User: The target is a DUF309 domain-containing protein from Chloroflexota: MPPHAVDGIRLFNAGQYWRAHEALEAAWREEPGAVRDLYRGILQAGVVYLHIERGNLPGALKVYHRCRRWLALYPDVCRGVDVAKLRLDLDHAVEEARRLGVNGIGEFDRALFKPVEVR
The starting antibody Fv is: VH: EVQLVQSGAEVKKPGESLKISCKGSGYTFTKYSIGWVRQMPGKGLEWMGDIYPEMSVATYSEKFKVQVTISADKSISTAYLQWSSLKASDTAMYYCARQLEDDDSDAELGFDYWGQGTLVTVSS VL: DIVMTQTPLSLSVTPGQPASISCRSSQSLDDDNGLHTFHWYLQKPGQSPQLLIYKVSNRASGVPDRFSGSGSGTDFTLKISRVEAEDVGVYYCSQRYLIYTTFGQGTKVEIK

Modelled complex:
Amino acid sequence: MPPHAVDGIRLFNAGQYWRAHEALEAAWREEPGAVRDLYRGILQAGVVYLHIERGNLPGALKVYHRCRRWLALYPDVCRGVDVAKLRLDLDHAVEEARRLGVNGIGEFDRALFKPVEVR
Amino acid sequence: EVQLVQSGAEVKKPGESLKISCKGSGYTFTKYSIGWVRQMPGKGLEWMGDIYPEMSVATYSEKFKVQVTISADKSISTAYLQWSSLKASDTAMYYCARQLEDDDSDAELGFDYWGQGTLVTVSS
Amino acid sequence: DIVMTQTPLSLSVTPGQPASISCRSSQSLDDDNGLHTFHWYLQKPGQSPQLLIYKVSNRASGVPDRFSGSGSGTDFTLKISRVEAEDVGVYYCSQRYLIYTTFGQGTKVEIK
Repeated sequence: MPPHAVDGIRLFNAGQYWRAHEALEAAWREEPGAVRDLYRGILQAGVVYLHIERGNLPGALKVYHRCRRWLALYPDVCRGVDVAKLRLDLDHAVEEARRLGVNGIGEFDRALFKPVEVR
Repeated sequence: EVQLVQSGAEVKKPGESLKISCKGSGYTFTKYSIGWVRQMPGKGLEWMGDIYPEMSVATYSEKFKVQVTISADKSISTAYLQWSSLKASDTAMYYCARQLEDDDSDAELGFDYWGQGTLVTVSS
Repeated sequence: DIVMTQTPLSLSVTPGQPASISCRSSQSLDDDNGLHTFHWYLQKPGQSPQLLIYKVSNRASGVPDRFSGSGSGTDFTLKISRVEAEDVGVYYCSQRYLIYTTFGQGTKVEIK
């Protein structure tokens, strides 16, 4: 994995989703190959979590829909990233945010924001 | 060609309901958010909220979130702005606009196409 | 809320002369989390607004090169190198953050 992608995943796993977005965007911009949008999918997953943290359910759902389209392009493991786990973790977080709704999203359990696993 | 065509001017009394429309054509309607922008007579632009038609997800400015409902019918490529009870202070021009997004990044490139506006007049 | 403050609110310009409009945000739009964008719009008399400059400095399609945008942080500037009669209207700056948008109050540009 390129240095910006390694750094972005480290920041993501530290819960620093806005900084992770910056690093993964750099990795996405520098990547000429087919894996480019894997980095876009990972950075957008962090943006979904950021929206949930800020209580913005509509924004979270908009970015989630975009994020899932990018992540769907990749096999279960890609460049050492466990993409299957990321898809599942993202879906579980969004499902809970939907269940809580706009009025309940302040009670969101942040433990549902799982780390990206690299193998 | 991209077009946003809004419903015609409305003259209403306080307390009446109203639903105005914005029909998109010349593009994939569900790919882009539609924003609603108010302009009171002689005043500036005020963003009211957005609708993302694919997911039927609306985002509201804090000022407007209890005053209006924003919705869409993706089967007819139409966004809506709706009041349950109009006030005289709702007298304004209302624009819809398409939010262009950069496919290569998260950047939003601004409202690139605007409807012609719907003048709403609310008077006793 | 991010408040956008334009100066001046009104500007009278002799044709062929330059004009400059400032827009200040209540907080930095620098990329702390990559989610802030900044744009300029023009509303000509009797018309709908139109996108003029997107992402600080990029001219929208069909916008003449006499229009330029610059800035960062809290301070943004729109310049018109030589004002023409067709440039009359109200100019709005705008920011968008996590899909929330705010506009400046507008700057009315007139020919004197």
What is the site like?

Advisor: It is mostly helical, mixing basic target residues such as R40, R54, K62, R66 and R98 with nonpolar ones such as W18, L50 and L61. All structures and binding effects here are computed predictions, not measurements. HC and LC mark the binder's heavy and light chains, each numbered sequentially.

User: HC D103S with HC S105R, in CDR-H3, would impair recognition of the target. True?

Advisor: The starting design has no reliable pose, so its contacts are unknown. True, predicted recognition is impaired. The mutant cannot be placed either, leaving the loss unexplained. The start remains the parent sequence.

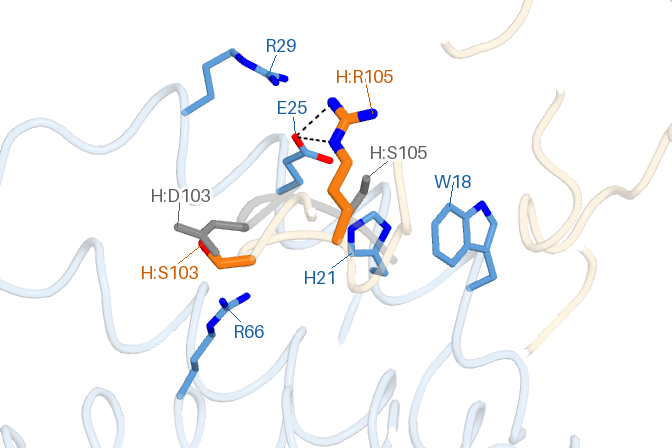
HC D103S and S105R, old side chains gray and new ones orange, with target W18, H21, E25, R29 and R66 in blue. Only one of the repeated predictions is pictured each time, with dashes for its possible hydrogen bonds; a bond that most other predictions lack is treated as absent in the text.

User: Does HC Y52P, in CDR-H2, weaken or strengthen the binder's grip?

Advisor: It weakens the predicted grip, with the pose uncertain before and after. Proline removes an aromatic ring and restricts the backbone; either might hurt.

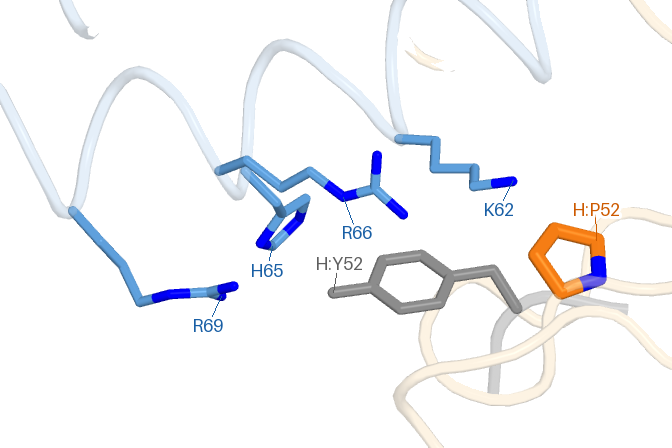
HC Y52P with target K62, H65, R66 and R69.

User: Would you keep or drop LC D32S with LC L35F, in CDR-L1?

Advisor: Either way; predicted binding doesn't shift. Removing a charge and adding a ring leaves the pose unresolved, and the parent sequence stays.

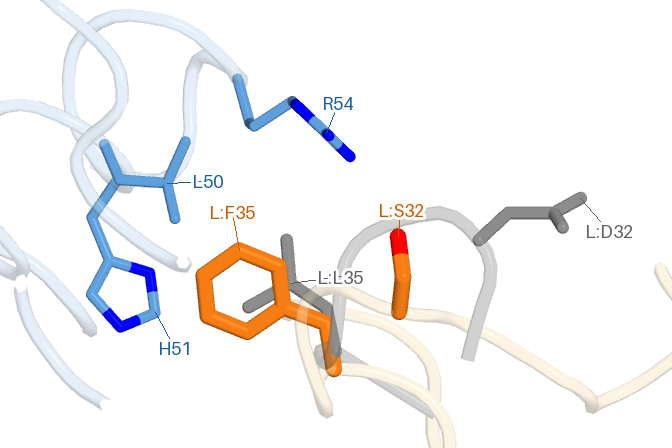
LC D32S and L35F with target L50, H51 and R54.

User: LC Y97D, in CDR-L3, would impair recognition. True?

Advisor: The tyrosine's partners are unknown. Not true; modelled recognition stays steady. The aspartate finds no consistent target partner and is not carried forward.

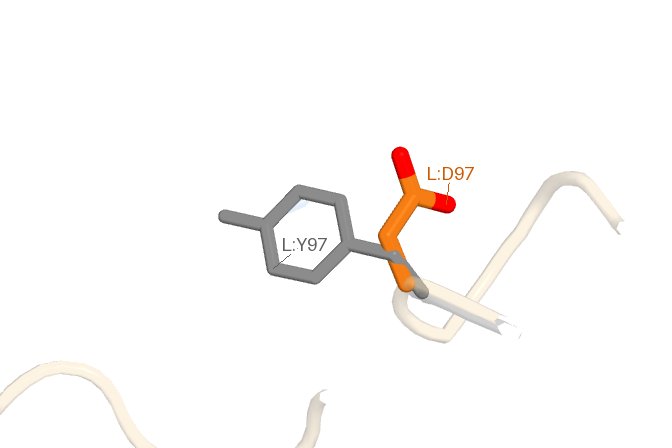
LC Y97D, with no target residue close enough to draw.

User: Does LC D32F weaken or strengthen the grip?

Advisor: Neither, the expected grip is essentially unchanged. With aspartate or phenylalanine here, there is no trustworthy pose to interpret.

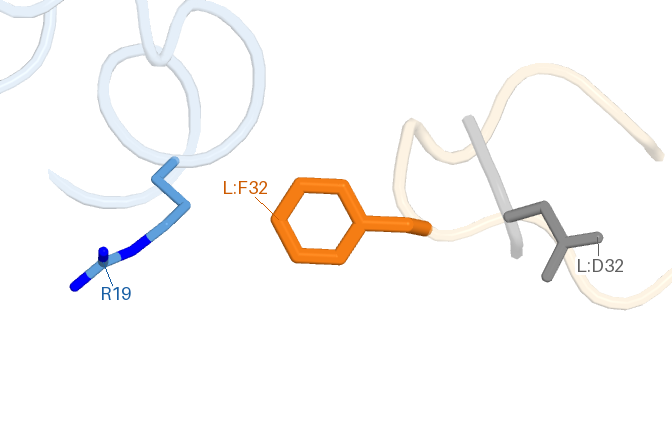
LC D32F with target R19.

User: Would you keep or drop LC I99Q with LC Y100K, in CDR-L3?

Advisor: Neither old residue has assignable contacts. Keep it; predicted binding improves greatly, and this becomes the parent sequence. A defined pose emerges, with LC Q99 against target N56 and G59, while LC K100 makes no lasting contact. Glutamine may suit that polar spot better than isoleucine, but the changes come together, so neither earns sole credit.

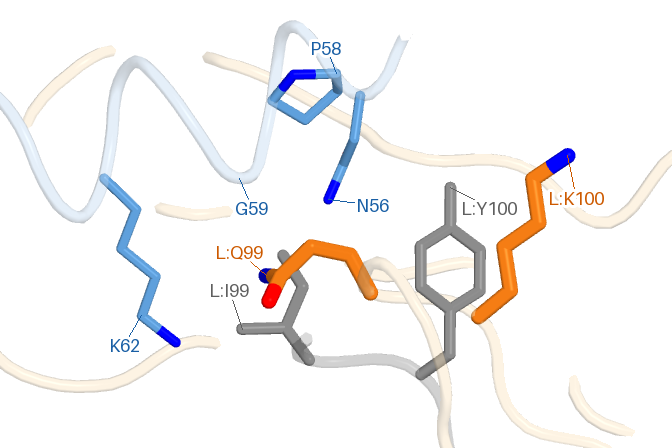
LC I99Q and Y100K with target N56, P58, G59 and K62.

User: HC V57, in CDR-H2, rests on target P58 and L61. HC V57Y would impair recognition. True?

Advisor: Not true; predicted recognition holds steady. The tyrosine lies against target L57, P58 and V102, and the pose shifts. HC Y52 gains packing on target P58 and L61, while CDR-H3 loses contacts with target W28 and Q44. These may cancel out, and the parent sequence stays.

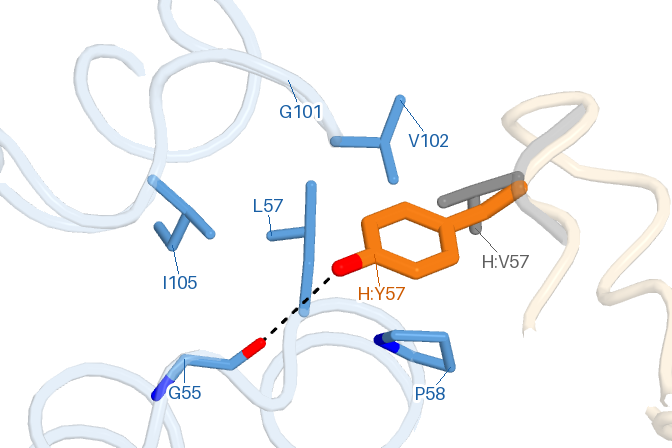
HC V57Y with target L57, P58 and V102.

User: LC Y97 now just grazes target R54. Does LC Y97Q weaken or strengthen the grip?

Advisor: It greatly weakens the predicted grip, and the pose becomes uncertain. So faint a contact doesn't explain that. The ring may support the loop's bound shape, a role that would not show when LC Y97D is made in a design with no settled pose.

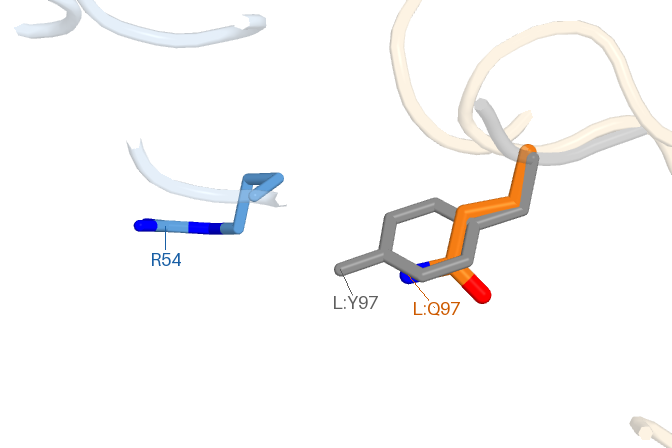
LC Y97Q with target R54.

User: HC D103 brushes target R40, and LC L35 sits against target L50. Would you keep or drop HC D103E with LC L35I?

Advisor: Drop it; computed binding suffers. The glutamate only skims target Q44, and the isoleucine leaves target L50 for a faint contact with target R54. Branching nearer the backbone may spoil that nonpolar fit, though either change could be responsible.

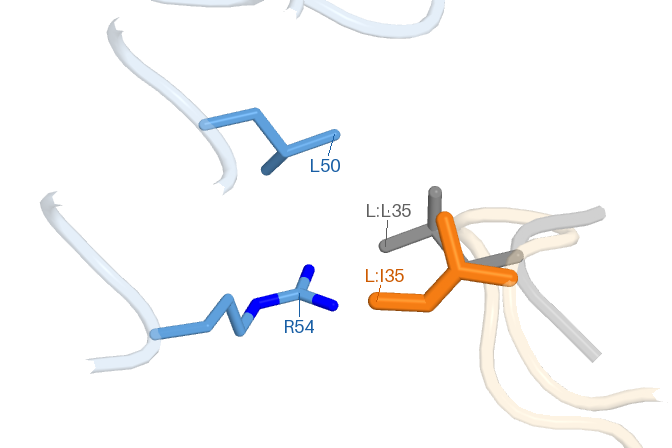
LC L35I with target L50 and R54.

User: HC M55, in CDR-H2, lightly touches target L61, H65 and R98. LC N33, in CDR-L1, meets target W18 through packing and a backbone hydrogen bond. HC M55F with LC N33S would impair recognition. True?

Advisor: Not true; predicted recognition is about the same. The phenylalanine packs more fully on the methionine's partners, while the serine only grazes target W18, L50 and R54. LC L35 also gains packing on target H51, and LC Y97 a hydrogen bond to target R54. Gains and losses plausibly balance, and neither change is retained.

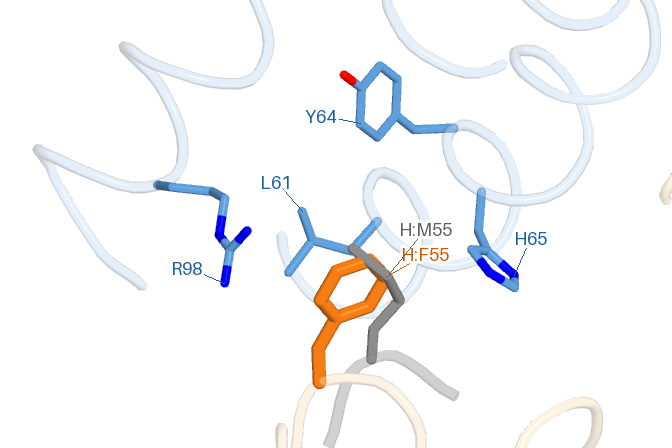
HC M55F with target L61, Y64, H65 and R98.

User: HC D104 lies against target W28 and holds target R40 by a salt bridge and backbone hydrogen bond. LC D32 packs and forms a salt bridge with target R54. Does HC D104Y with LC D32W weaken or strengthen the grip?

Advisor: It weakens the modelled grip. The tyrosine rests on target E25, W28 and R40, while the tryptophan hardly reaches target R54. Both salt bridges vanish, and aromatic bulk probably cannot make up for the lost charge pairing.

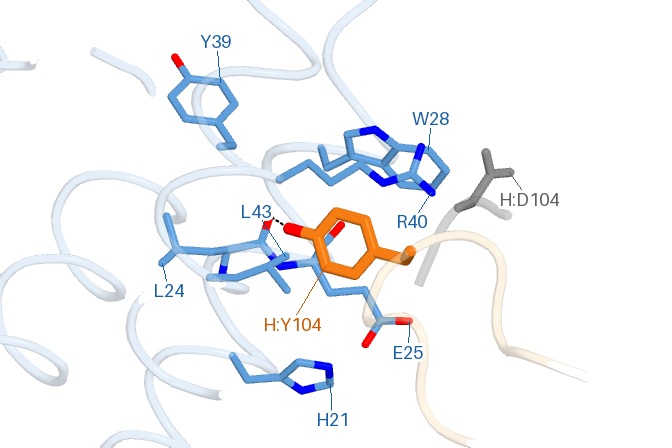
HC D104Y with target E25, W28 and R40.

User: HC D106, in CDR-H3, hydrogen-bonds to target Q44 and lies against target R66 in a salt bridge. Would you keep or drop HC D106P?

Advisor: Keep it; predicted binding improves greatly, making this the parent sequence. The proline nestles against target W18 and V47, with a backbone hydrogen bond to target H51. HC Y52 gains packing on target P58 and L61, although HC E108 loses its salt bridge to target K62. A nonpolar ring that fits this patch and stiffens the loop apparently outweighs the lost charge pairs.

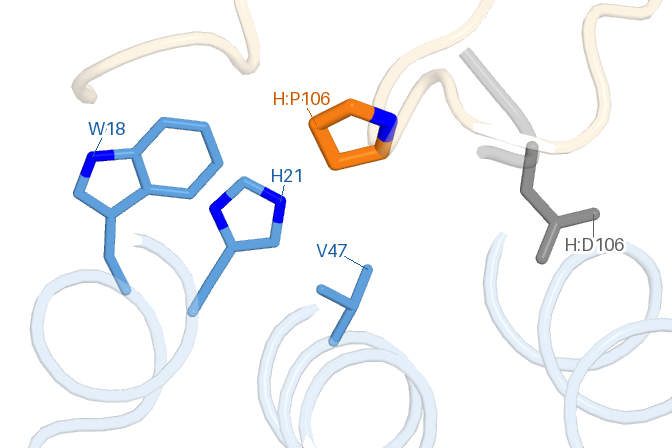
HC D106P with target W18, H21 and V47.

User: LC Y97 still only brushes target R54. LC Y97T would impair recognition. True?

Advisor: True, predicted recognition is severely impaired. The threonine has no stable target contact, LC D32 loses its salt bridge to target R54, and LC N33 comes off target W18. As with glutamine, the result suggests that the tyrosine helps position the surrounding loops.

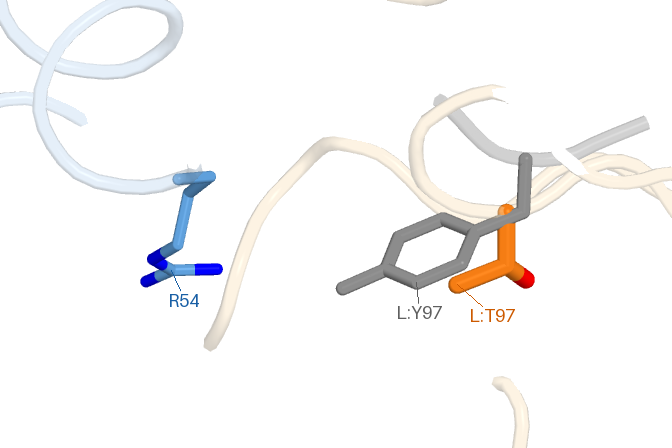
LC Y97T with target R54.

User: HC E108, in CDR-H3, hydrogen-bonds to target N56, and LC L98, in CDR-L3, rests on target R54 and N56. Does HC E108D with LC L98F weaken or strengthen the grip?

Advisor: It sharply weakens the predicted grip. The phenylalanine adds target H51 to the leucine's partners, but the shorter acid loses its contact. HC D102 also loses a backbone hydrogen bond to target R66, and HC E54 and D103 lose salt bridges to target R98 and R69, respectively. Lost reach, added bulk or both may unsettle the interface.

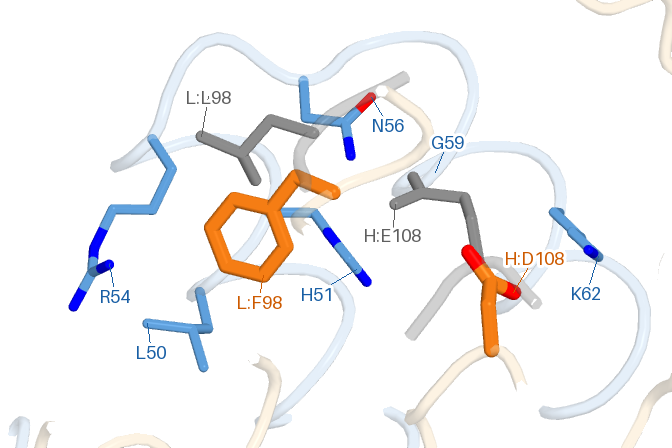
HC E108D and LC L98F with target H51, R54, N56 and K62.

User: HC M55 now sits against target L57, L61 and R98. Would you keep or drop HC M55E?

Advisor: Keep it; expected binding improves, and this becomes the parent sequence. The glutamate still packs against target L61, hydrogen-bonds to target H65 and takes over the salt bridge to target R98 from HC E54. HC D103 also gains a salt bridge to target R66. Glutamate likely fits because it combines some packing with polar bonds that phenylalanine cannot offer.

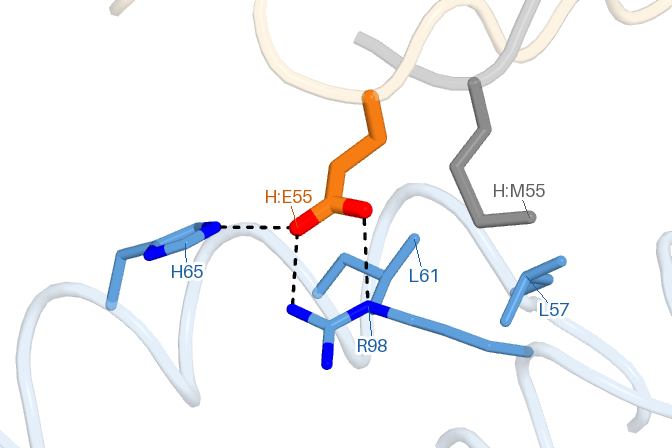
HC M55E with target L57, L61, H65 and R98.

User: Which design is best overall?

Advisor: The one carrying LC I99Q, LC Y100K, HC D106P and HC M55E, with a confidently modelled interface and far better predicted binding than the start: VH: EVQLVQSGAEVKKPGESLKISCKGSGYTFTKYSIGWVRQMPGKGLEWMGDIYPEESVATYSEKFKVQVTISADKSISTAYLQWSSLKASDTAMYYCARQLEDDDSPAELGFDYWGQGTLVTVSS VL: DIVMTQTPLSLSVTPGQPASISCRSSQSLDDDNGLHTFHWYLQKPGQSPQLLIYKVSNRASGVPDRFSGSGSGTDFTLKISRVEAEDVGVYYCSQRYLQKTTFGQGTKVEIK

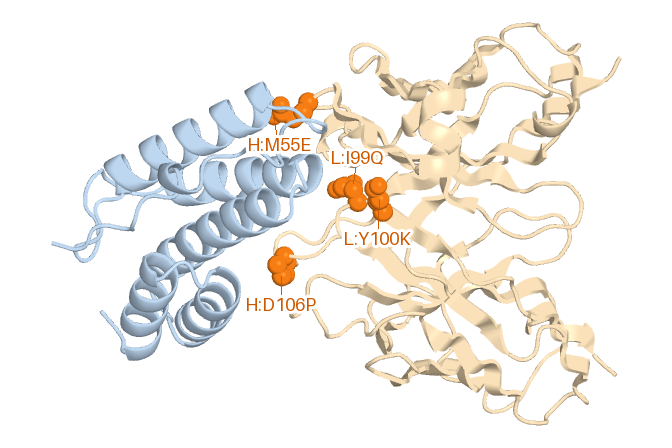
The whole complex, target pale blue and binder pale orange, with side chains that differ from the start as orange spheres.

User: What does this target want from a binder?

Advisor: The predictions favor acids facing its basic residues: HC E55 at target R98, HC E101 at target K62 and R66, HC D103 at target R66, HC D104 at target R40, and LC D32 at target R54. At HC 106, however, they prefer proline, seated on target W18, H21 and V47.

HC Y52 and V57 supply aromatic and aliphatic packing around target L57, P58 and L61, while LC L35 and L98 cover target L50 and R54. HC E108 reaches target N56. LC Q99 and K100 are favored as a pair, and LC Y97 matters despite scant contact.

The predictions argue against smaller polar residues at LC 97 and proline at HC 52. On the less certain evidence of paired changes, they also disfavor swapping salt-bridging acids for aromatics, shortening HC E108, or reshaping LC L35 and L98.